Fitting a helical minibinder to an Rx N-terminal domain-containing protein

How can a binder cover greasy side chains without stranding the charged groups beside them? That is the problem posed by the largely helical site on this target, an Rx N-terminal domain-containing protein from Paenibacillus, where leucines and methionines lie among acidic and basic residues. All structures and outcomes here are computed, with effects on binding inferred from modelled complexes rather than measured.

The target sequence, possibly one domain of the protein: MWMSMIEASARSAVELLIAAVQLLEDSKRSGLESDYIDHLSADIMEMEKEVVRLLGADYHSGEAAGLLGKVYSAEMTIDDFISRTRMETA

The starting binder, with 94 residues and two helices: HILVRRLFRTKEEIQEYTQQAYETMAQLSEVSARLGEIRARKAERGGRQGEGEREEEERLEREQRRLMRRLRRIIRILRRLLKRLVDLILRLAQ

Structure prediction before any mutation:
Amino acid sequence: MWMSMIEASARSAVELLIAAVQLLEDSKRSGLESDYIDHLSADIMEMEKEVVRLLGADYHSGEAAGLLGKVYSAEMTIDDFISRTRMETA
Amino acid sequence: HILVRRLFRTKEEIQEYTQQAYETMAQLSEVSARLGEIRARKAERGGRQGEGEREEEERLEREQRRLMRRLRRIIRILRRLLKRLVDLILRLAQ
Repeated sequence: MWMSMIEASARSAVELLIAAVQLLEDSKRSGLESDYIDHLSADIMEMEKEVVRLLGADYHSGEAAGLLGKVYSAEMTIDDFISRTRMETA
Repeated sequence: HILVRRLFRTKEEIQEYTQQAYETMAQLSEVSARLGEIRARKAERGGRQGEGEREEEERLEREQRRLMRRLRRIIRILRRLLKRLVDLILRLAQ
């Protein structure tokens, strides 16, 4: 029960992150205000920390952030990210 | 169990605000694309622009800022809800 709920919640959060990162990149290309960019970037980072915390990993190591970068670039699936990140906490 | 009810409600709120964020993102994308078209035509004309086009550009710029502010608020709410969700899940897992 809790393992399935953790993974389902993480999947939903990563889907939101993908959309927010796309918005961030589109906003940068459109030359939107720096305050908007900075606030959106900070909120994305905080949401990344929460997803990584939910999966039991350490965001400060940098490894999970790198994996998320691969998810944003479609080099890694959401399921692969979740599986690898949870394995790191074993 | 009270924490389980709070967890379920938090998930529902996230879904509701996520839908609002996607709708606002779509509106912002449309406004930004329209502004890009107007500005491209102005650049082709060496900066010349009719009064009607200038008025529409100004209106769209105000709308873009309104949508940006709304979206920033929605995303901030989602960040807070996500933190609450994670706290609840981890508390219940203890």

Each variant changes the binder and is compared with the reference, the best design so far, which at first is the starting binder.

Q: What does I75H, in the second helix, do?

A: It is predicted to be severely damaging and is dropped. The binder's Ile75 rests against the target's Leu40 and Asp43. Histidine keeps Leu40 and reaches Leu23 but leaves Asp43. A polar ring probably suits these leucine surroundings less well than a branched hydrocarbon.

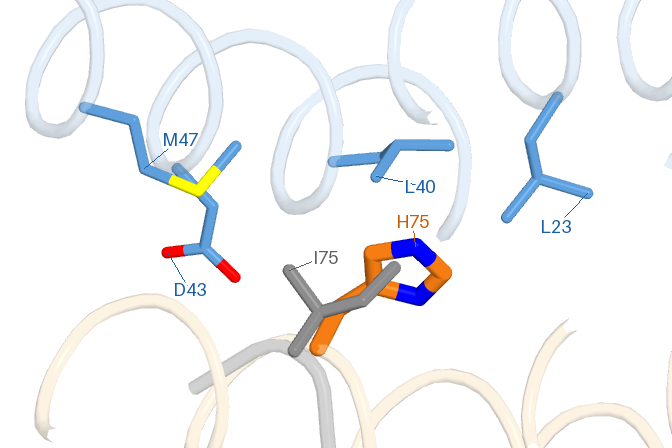
I75H near the target's Leu23, Leu40, Asp43 and Met47, with the old side chain gray, the new one orange and target residues blue. Dashes in these pictures mark polar contacts in a single prediction; the discussion ignores those that don't recur across predictions.

Q: How does L92I, near the binder's C-terminus, fare?

A: It is predicted to be tolerated, and the reference stands. Both isomers touch the target's Trp2, so this contact seems indifferent to where the side chain branches.

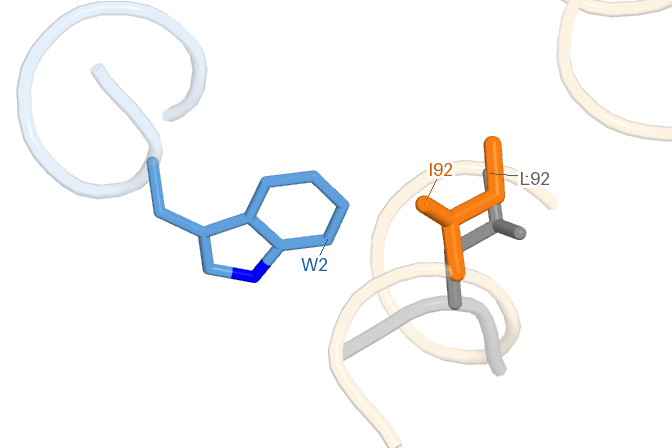
L92I beside the target's Trp2.

Q: What follows from K83N in the second helix?

A: The variant ranks far lower and is discarded. The binder's Lys83 lies against the target's Glu50, close to the like charge of Arg53. Asparagine keeps Glu50 and hydrogen-bonds to Arg53, which looks attractive locally. However, the binder's Ile75, Arg79 and Val86 lose contact with the target's Leu40, Met47 and Glu50, respectively. That loosening may outweigh new first-helix contacts with the target's Met5 and Leu23.

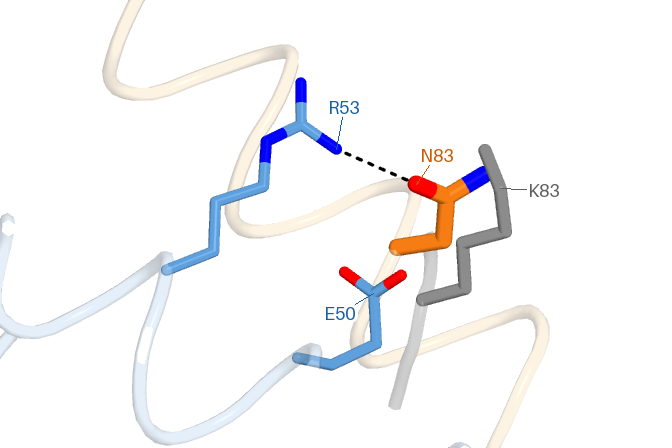
K83N with the target's Glu50 and Arg53.

Q: What happens with M25Q and A26E together in the first helix?

A: The pair is predicted to strengthen binding, and this variant becomes the reference. The binder's Met25 touches the target's Leu23. Glutamine retains that contact, adds Asp26 and hydrogen-bonds to Ser27, plausibly suiting a spot where nonpolar surface turns polar. Binder position 26 makes no lasting contact before or after, but neither change is tested alone, so the credit cannot be divided.

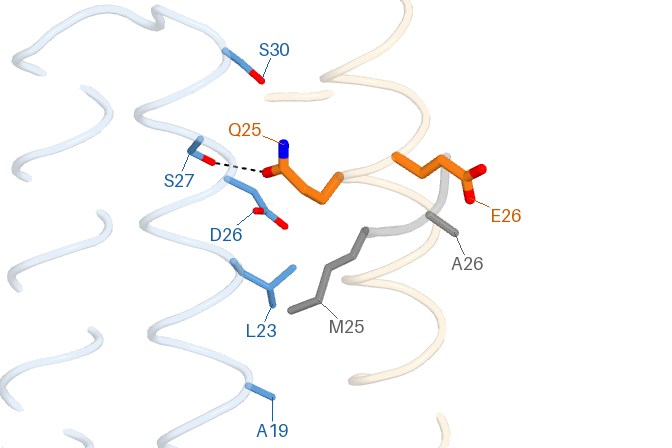
M25Q and A26E with the target's Ala19, Leu23, Asp26, Ser27 and Ser30.

Q: How do K83L and D87Y, a helical turn apart, compare?

A: They come out level in the prediction and are not kept. Leucine at binder position 83 still meets the target's Glu50, without a charge near Arg53. Tyrosine at 87 gives up aspartate's salt bridge to Arg53 but also ends its unfavorable proximity to Glu50. Lost attraction and relieved repulsion may cancel.

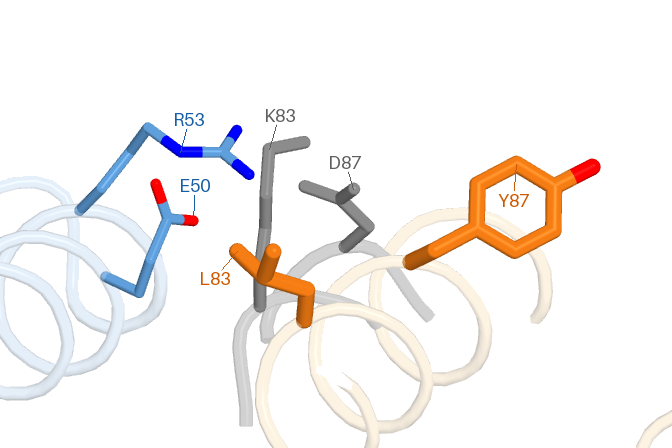
K83L and D87Y facing the target's Glu50 and Arg53.

Q: Does A43E, in the first helix, matter?

A: It is predicted to be neutral, leaving the reference in place. Neither alanine nor glutamate here engages the target, so the added charge has no evident partner.

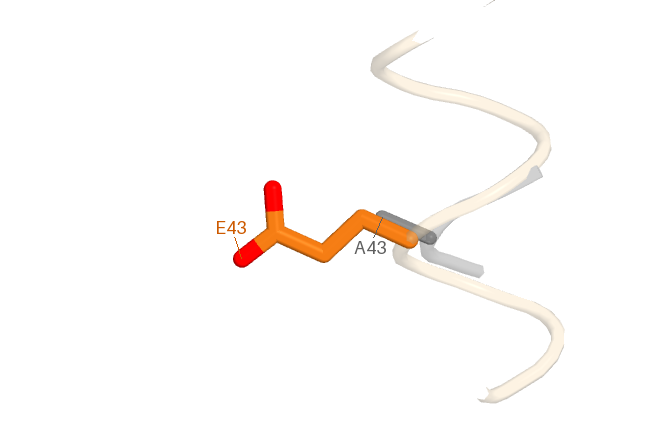
A43E, with no target residue near enough to be drawn.

Q: What is the effect of Q25S?

A: It is predicted to be advantageous and gives the new reference, which retains Glu26. Serine only grazes the target's Leu23 and Asp26, and glutamine's hydrogen bond to Ser27 disappears. Elsewhere, the binder's Tyr22 and Arg79 regain close contact with the target's Ala19 and Asp43, while its N-terminal contacts thin out. The local contacts do not explain the gain, though a smaller residue may let the helices settle differently.

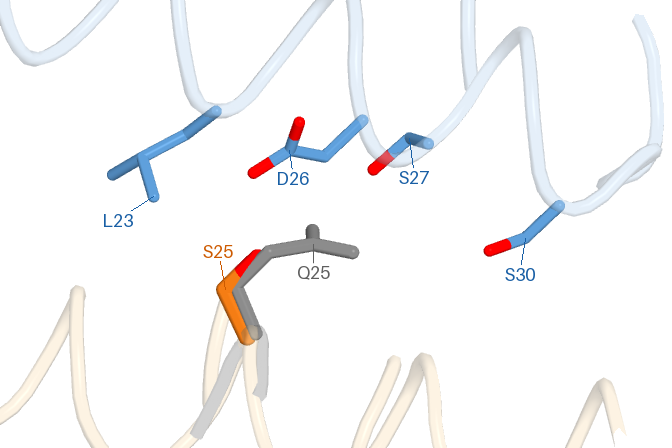
Q25S near the target's Leu23, Asp26, Ser27 and Ser30.

Q: What do R72Y and K83R do in combination?

A: The variant ranks about the same and is not adopted. Tyrosine at binder position 72 covers the target's His39 and Leu40 as arginine does, but lacks its hydrogen bond to His39. Arginine at 83 forms a salt bridge with the target's Glu50. These effects may offset each other, or both may be small.

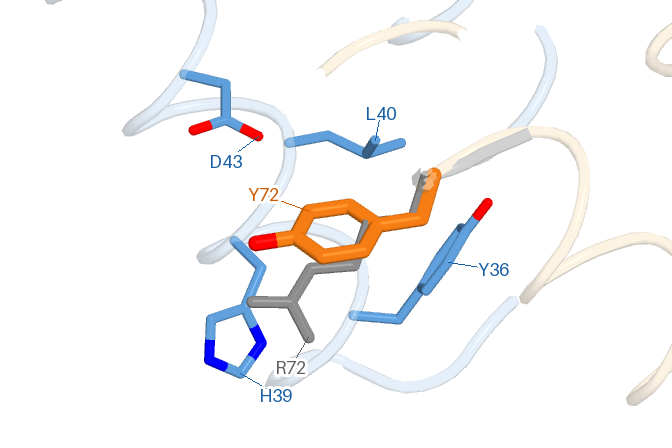
R72Y among the target's Tyr36, His39, Leu40 and Asp43.

Q: And R72K combined with L92I?

A: This pair is predicted to be tolerated, so the reference holds. Lysine also lies along the target's His39 and Leu40 without the hydrogen bond, suggesting that this bond is dispensable. The binder's Leu92, now merely brushing the target's Met5, has little to lose when isoleucine drifts out of contact.

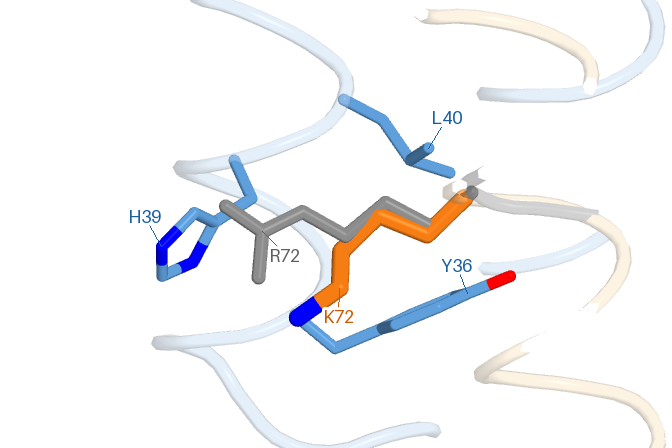
R72K with the target's Tyr36, His39 and Leu40.

Q: How does L7Q, near the binder's N-terminus, fare?

A: It comes out even in the prediction and is left aside. Leucine touches the target's Met5, whereas glutamine only skims Ser9. This nonpolar contact at the edge of the site apparently contributes little.

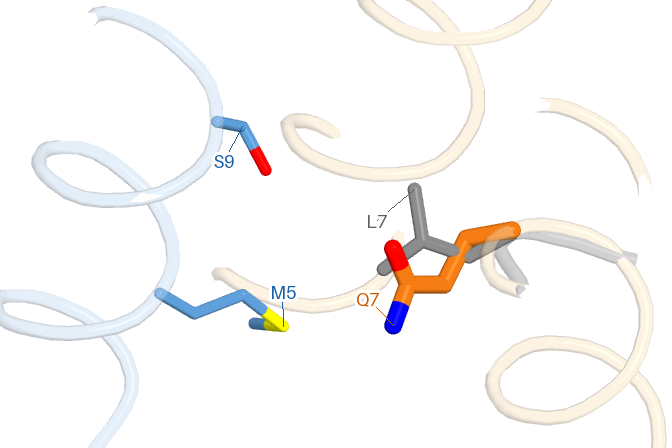
L7Q near the target's Met5 and Ser9.

Q: What results from R72N with K83I?

A: The pair is predicted to weaken binding and is rejected. Asparagine at binder position 72 hydrogen-bonds to the target's His39 but no longer lies against it or Leu40. Isoleucine at 83 still touches the target's Glu50. The binder's Lys11 also loses its hydrogen bond to the target's Ser9, and Arg79 leaves Glu46. Asparagine may be too short, or isoleucine's branching awkward; this variant cannot separate the two.

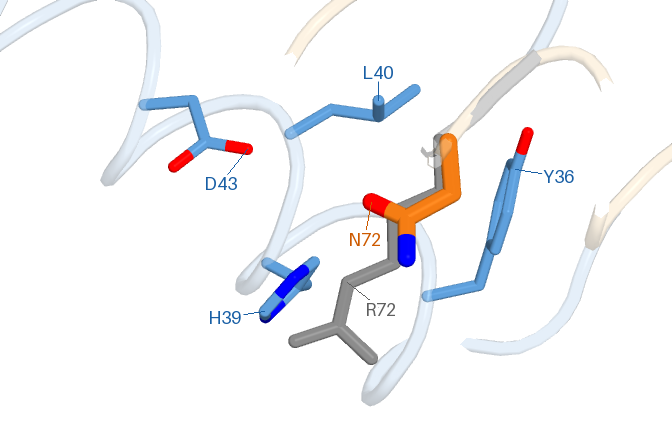
R72N with the target's Tyr36, His39, Leu40 and Asp43.

Q: What does the charge reversal E37R do?

A: The prediction is essentially unchanged, and so is the reference. This first-helix position stays clear of the target with either charge, which probably explains the indifference.

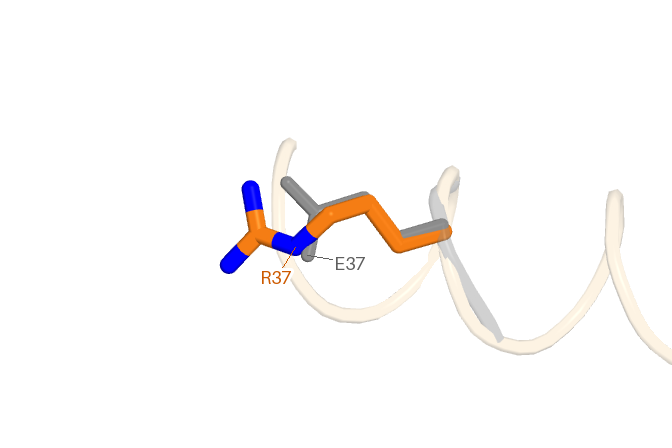
E37R, with no target residue close enough to appear.

Q: What comes of A21V in the first helix?

A: It is predicted to be tolerated but is not carried forward. Alanine brushes the target's Leu23, while valine sits against Ala19. The binder's Lys11 moves from the target's Ser9 to Ser12, and binder Leu71 gains the Leu23 contact that Tyr22 loses. Contacts seem to be traded without net benefit.

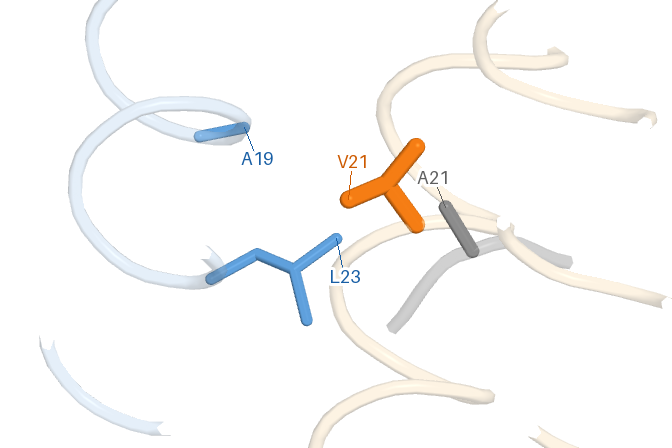
A21V beside the target's Ala19 and Leu23.

Q: How do Y22F and L82F, one in each helix, perform?

A: They come out far behind in the prediction and are dropped. The binder's Tyr22 contacts the target's Ala19 and Leu23 and hydrogen-bonds to Gln22; phenylalanine, lacking the hydroxyl, only grazes Ala19. The binder's Leu82 nestles among the target's Ala13, Leu16, Met47 and Glu50; phenylalanine there gains Val51 but loses Leu16 and Met47. The missing hydroxyl, the bulkier ring or both could be responsible.

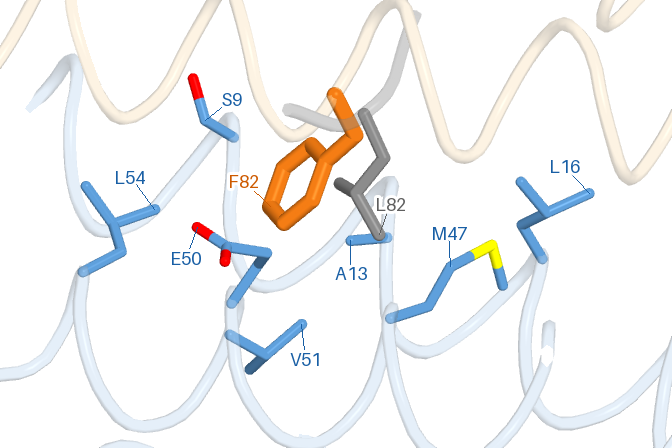
L82F among the target's Ala13, Leu16, Met47, Glu50 and Val51.

Q: What does A93K do at the binder's C-terminal end?

A: The variant ranks alongside the reference, which stays. Alanine touches the target's Trp2. Lysine instead reaches the target's Ile6 and Met87 and hydrogen-bonds to the backbone of Thr85. Such a flexible side chain may pay for these contacts with lost freedom.

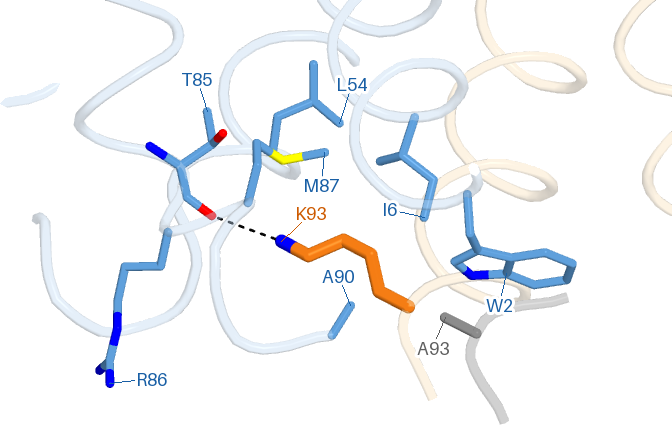
A93K with the target's Trp2, Ile6, Thr85 and Met87.

Q: What is the effect of V86T in the second helix?

A: It is predicted to be neutral and is not retained. Valine contacts the target's Glu50 and Leu54. The similarly shaped threonine keeps Leu54, touches Arg53 and hydrogen-bonds to the Glu50 backbone, which may compensate for placing a hydroxyl in the interface.

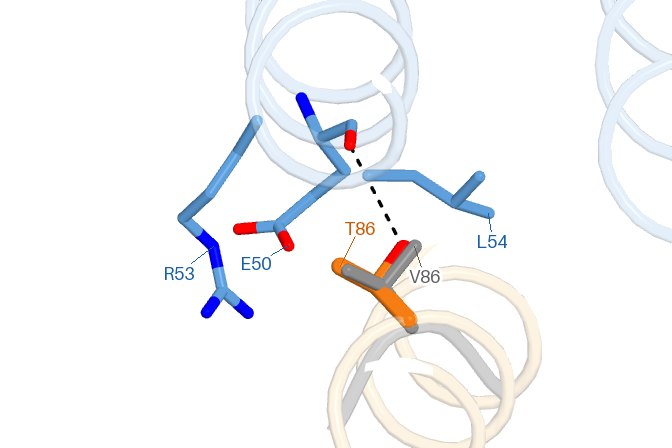
V86T facing the target's Glu50, Arg53 and Leu54.

Q: How does R76K compare?

A: It is predicted to be tolerated, without displacing the reference. Both side chains are positive and only skirt the target's Asp43, so little changes chemically.

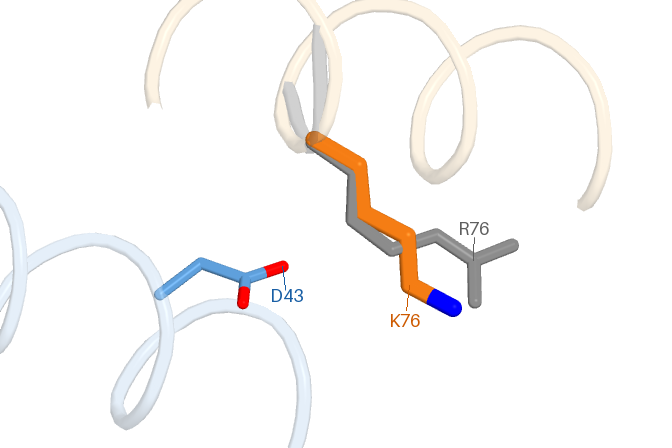
R76K near the target's Asp43.

Q: What happens with L78I and L82I in the second helix?

A: The pair is predicted to weaken binding greatly and is rejected. Binder position 78 keeps its contact with the target's Leu16, but isoleucine at 82 retains only Met47, losing Ala13, Leu16 and Glu50. The binder's Ile14 and Tyr22 also part from the target's Leu16 and Leu23. Branching next to the backbone may spoil the fit. The contacts point toward position 82, although neither change is isolated.

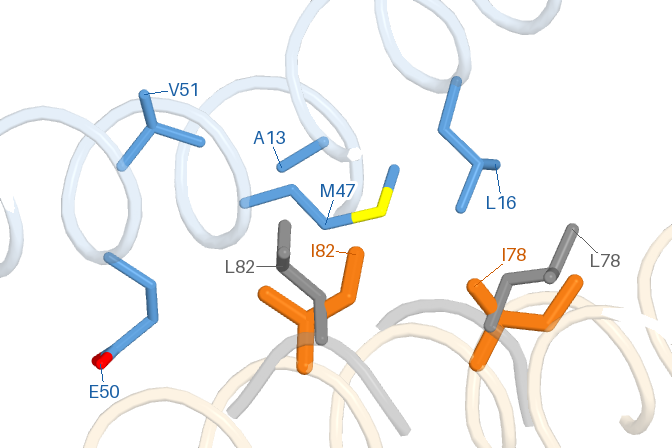
L78I and L82I with the target's Ala13, Leu16, Met47, Glu50 and Val51.

The best design overall is the Q25S variant, which differs from the start by M25S and A26E. It ranks far higher than the starting binder, and its interface is modelled with confidence.

Its sequence: HILVRRLFRTKEEIQEYTQQAYETSEQLSEVSARLGEIRARKAERGGRQGEGEREEEERLEREQRRLMRRLRRIIRILRRLLKRLVDLILRLAQ

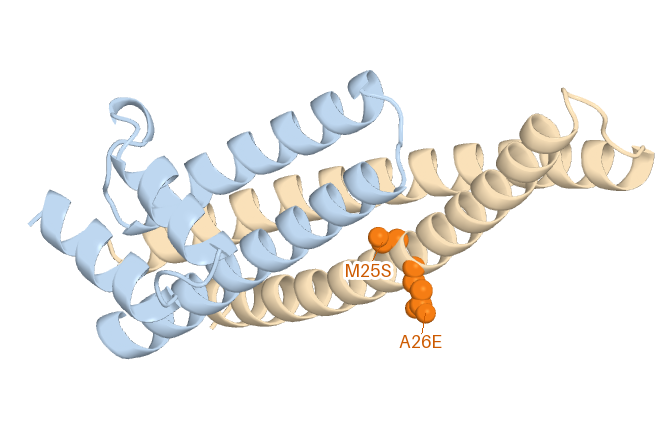
The final complex, with the target pale blue, the binder pale orange and the side chains that differ from the start as orange spheres.

The predictions favor a second helix that lays aliphatic side chains along the target: Ile75 against the target's Leu40, Leu78 against Leu16, and Leu82 between Ala13, Leu16 and Met47. Histidine at 75 ranks far lower, as do both paired variants that replace Leu82. In the first helix, they favor small, polar serine at 25, with Glu26 alongside, and keeping Tyr22, which hydrogen-bonds to the target's Gln22.

Around that core, the binder's Arg79 and Asp87 form modelled salt bridges with the target's Asp43 and Arg53, though Asp87 can be replaced in combination with K83L. Binder position 72 appears to need enough length to cover the target's His39 and Leu40, as arginine, lysine and tyrosine do. Position 83 accepts lysine and, in paired variants, arginine or leucine, while asparagine is best avoided. Position 86 takes valine or threonine, and the changes tried at the binder's ends or away from the interface make little difference. Above all, the predictions favor preserving the nonpolar fit over giving up any of it for a new hydrogen bond.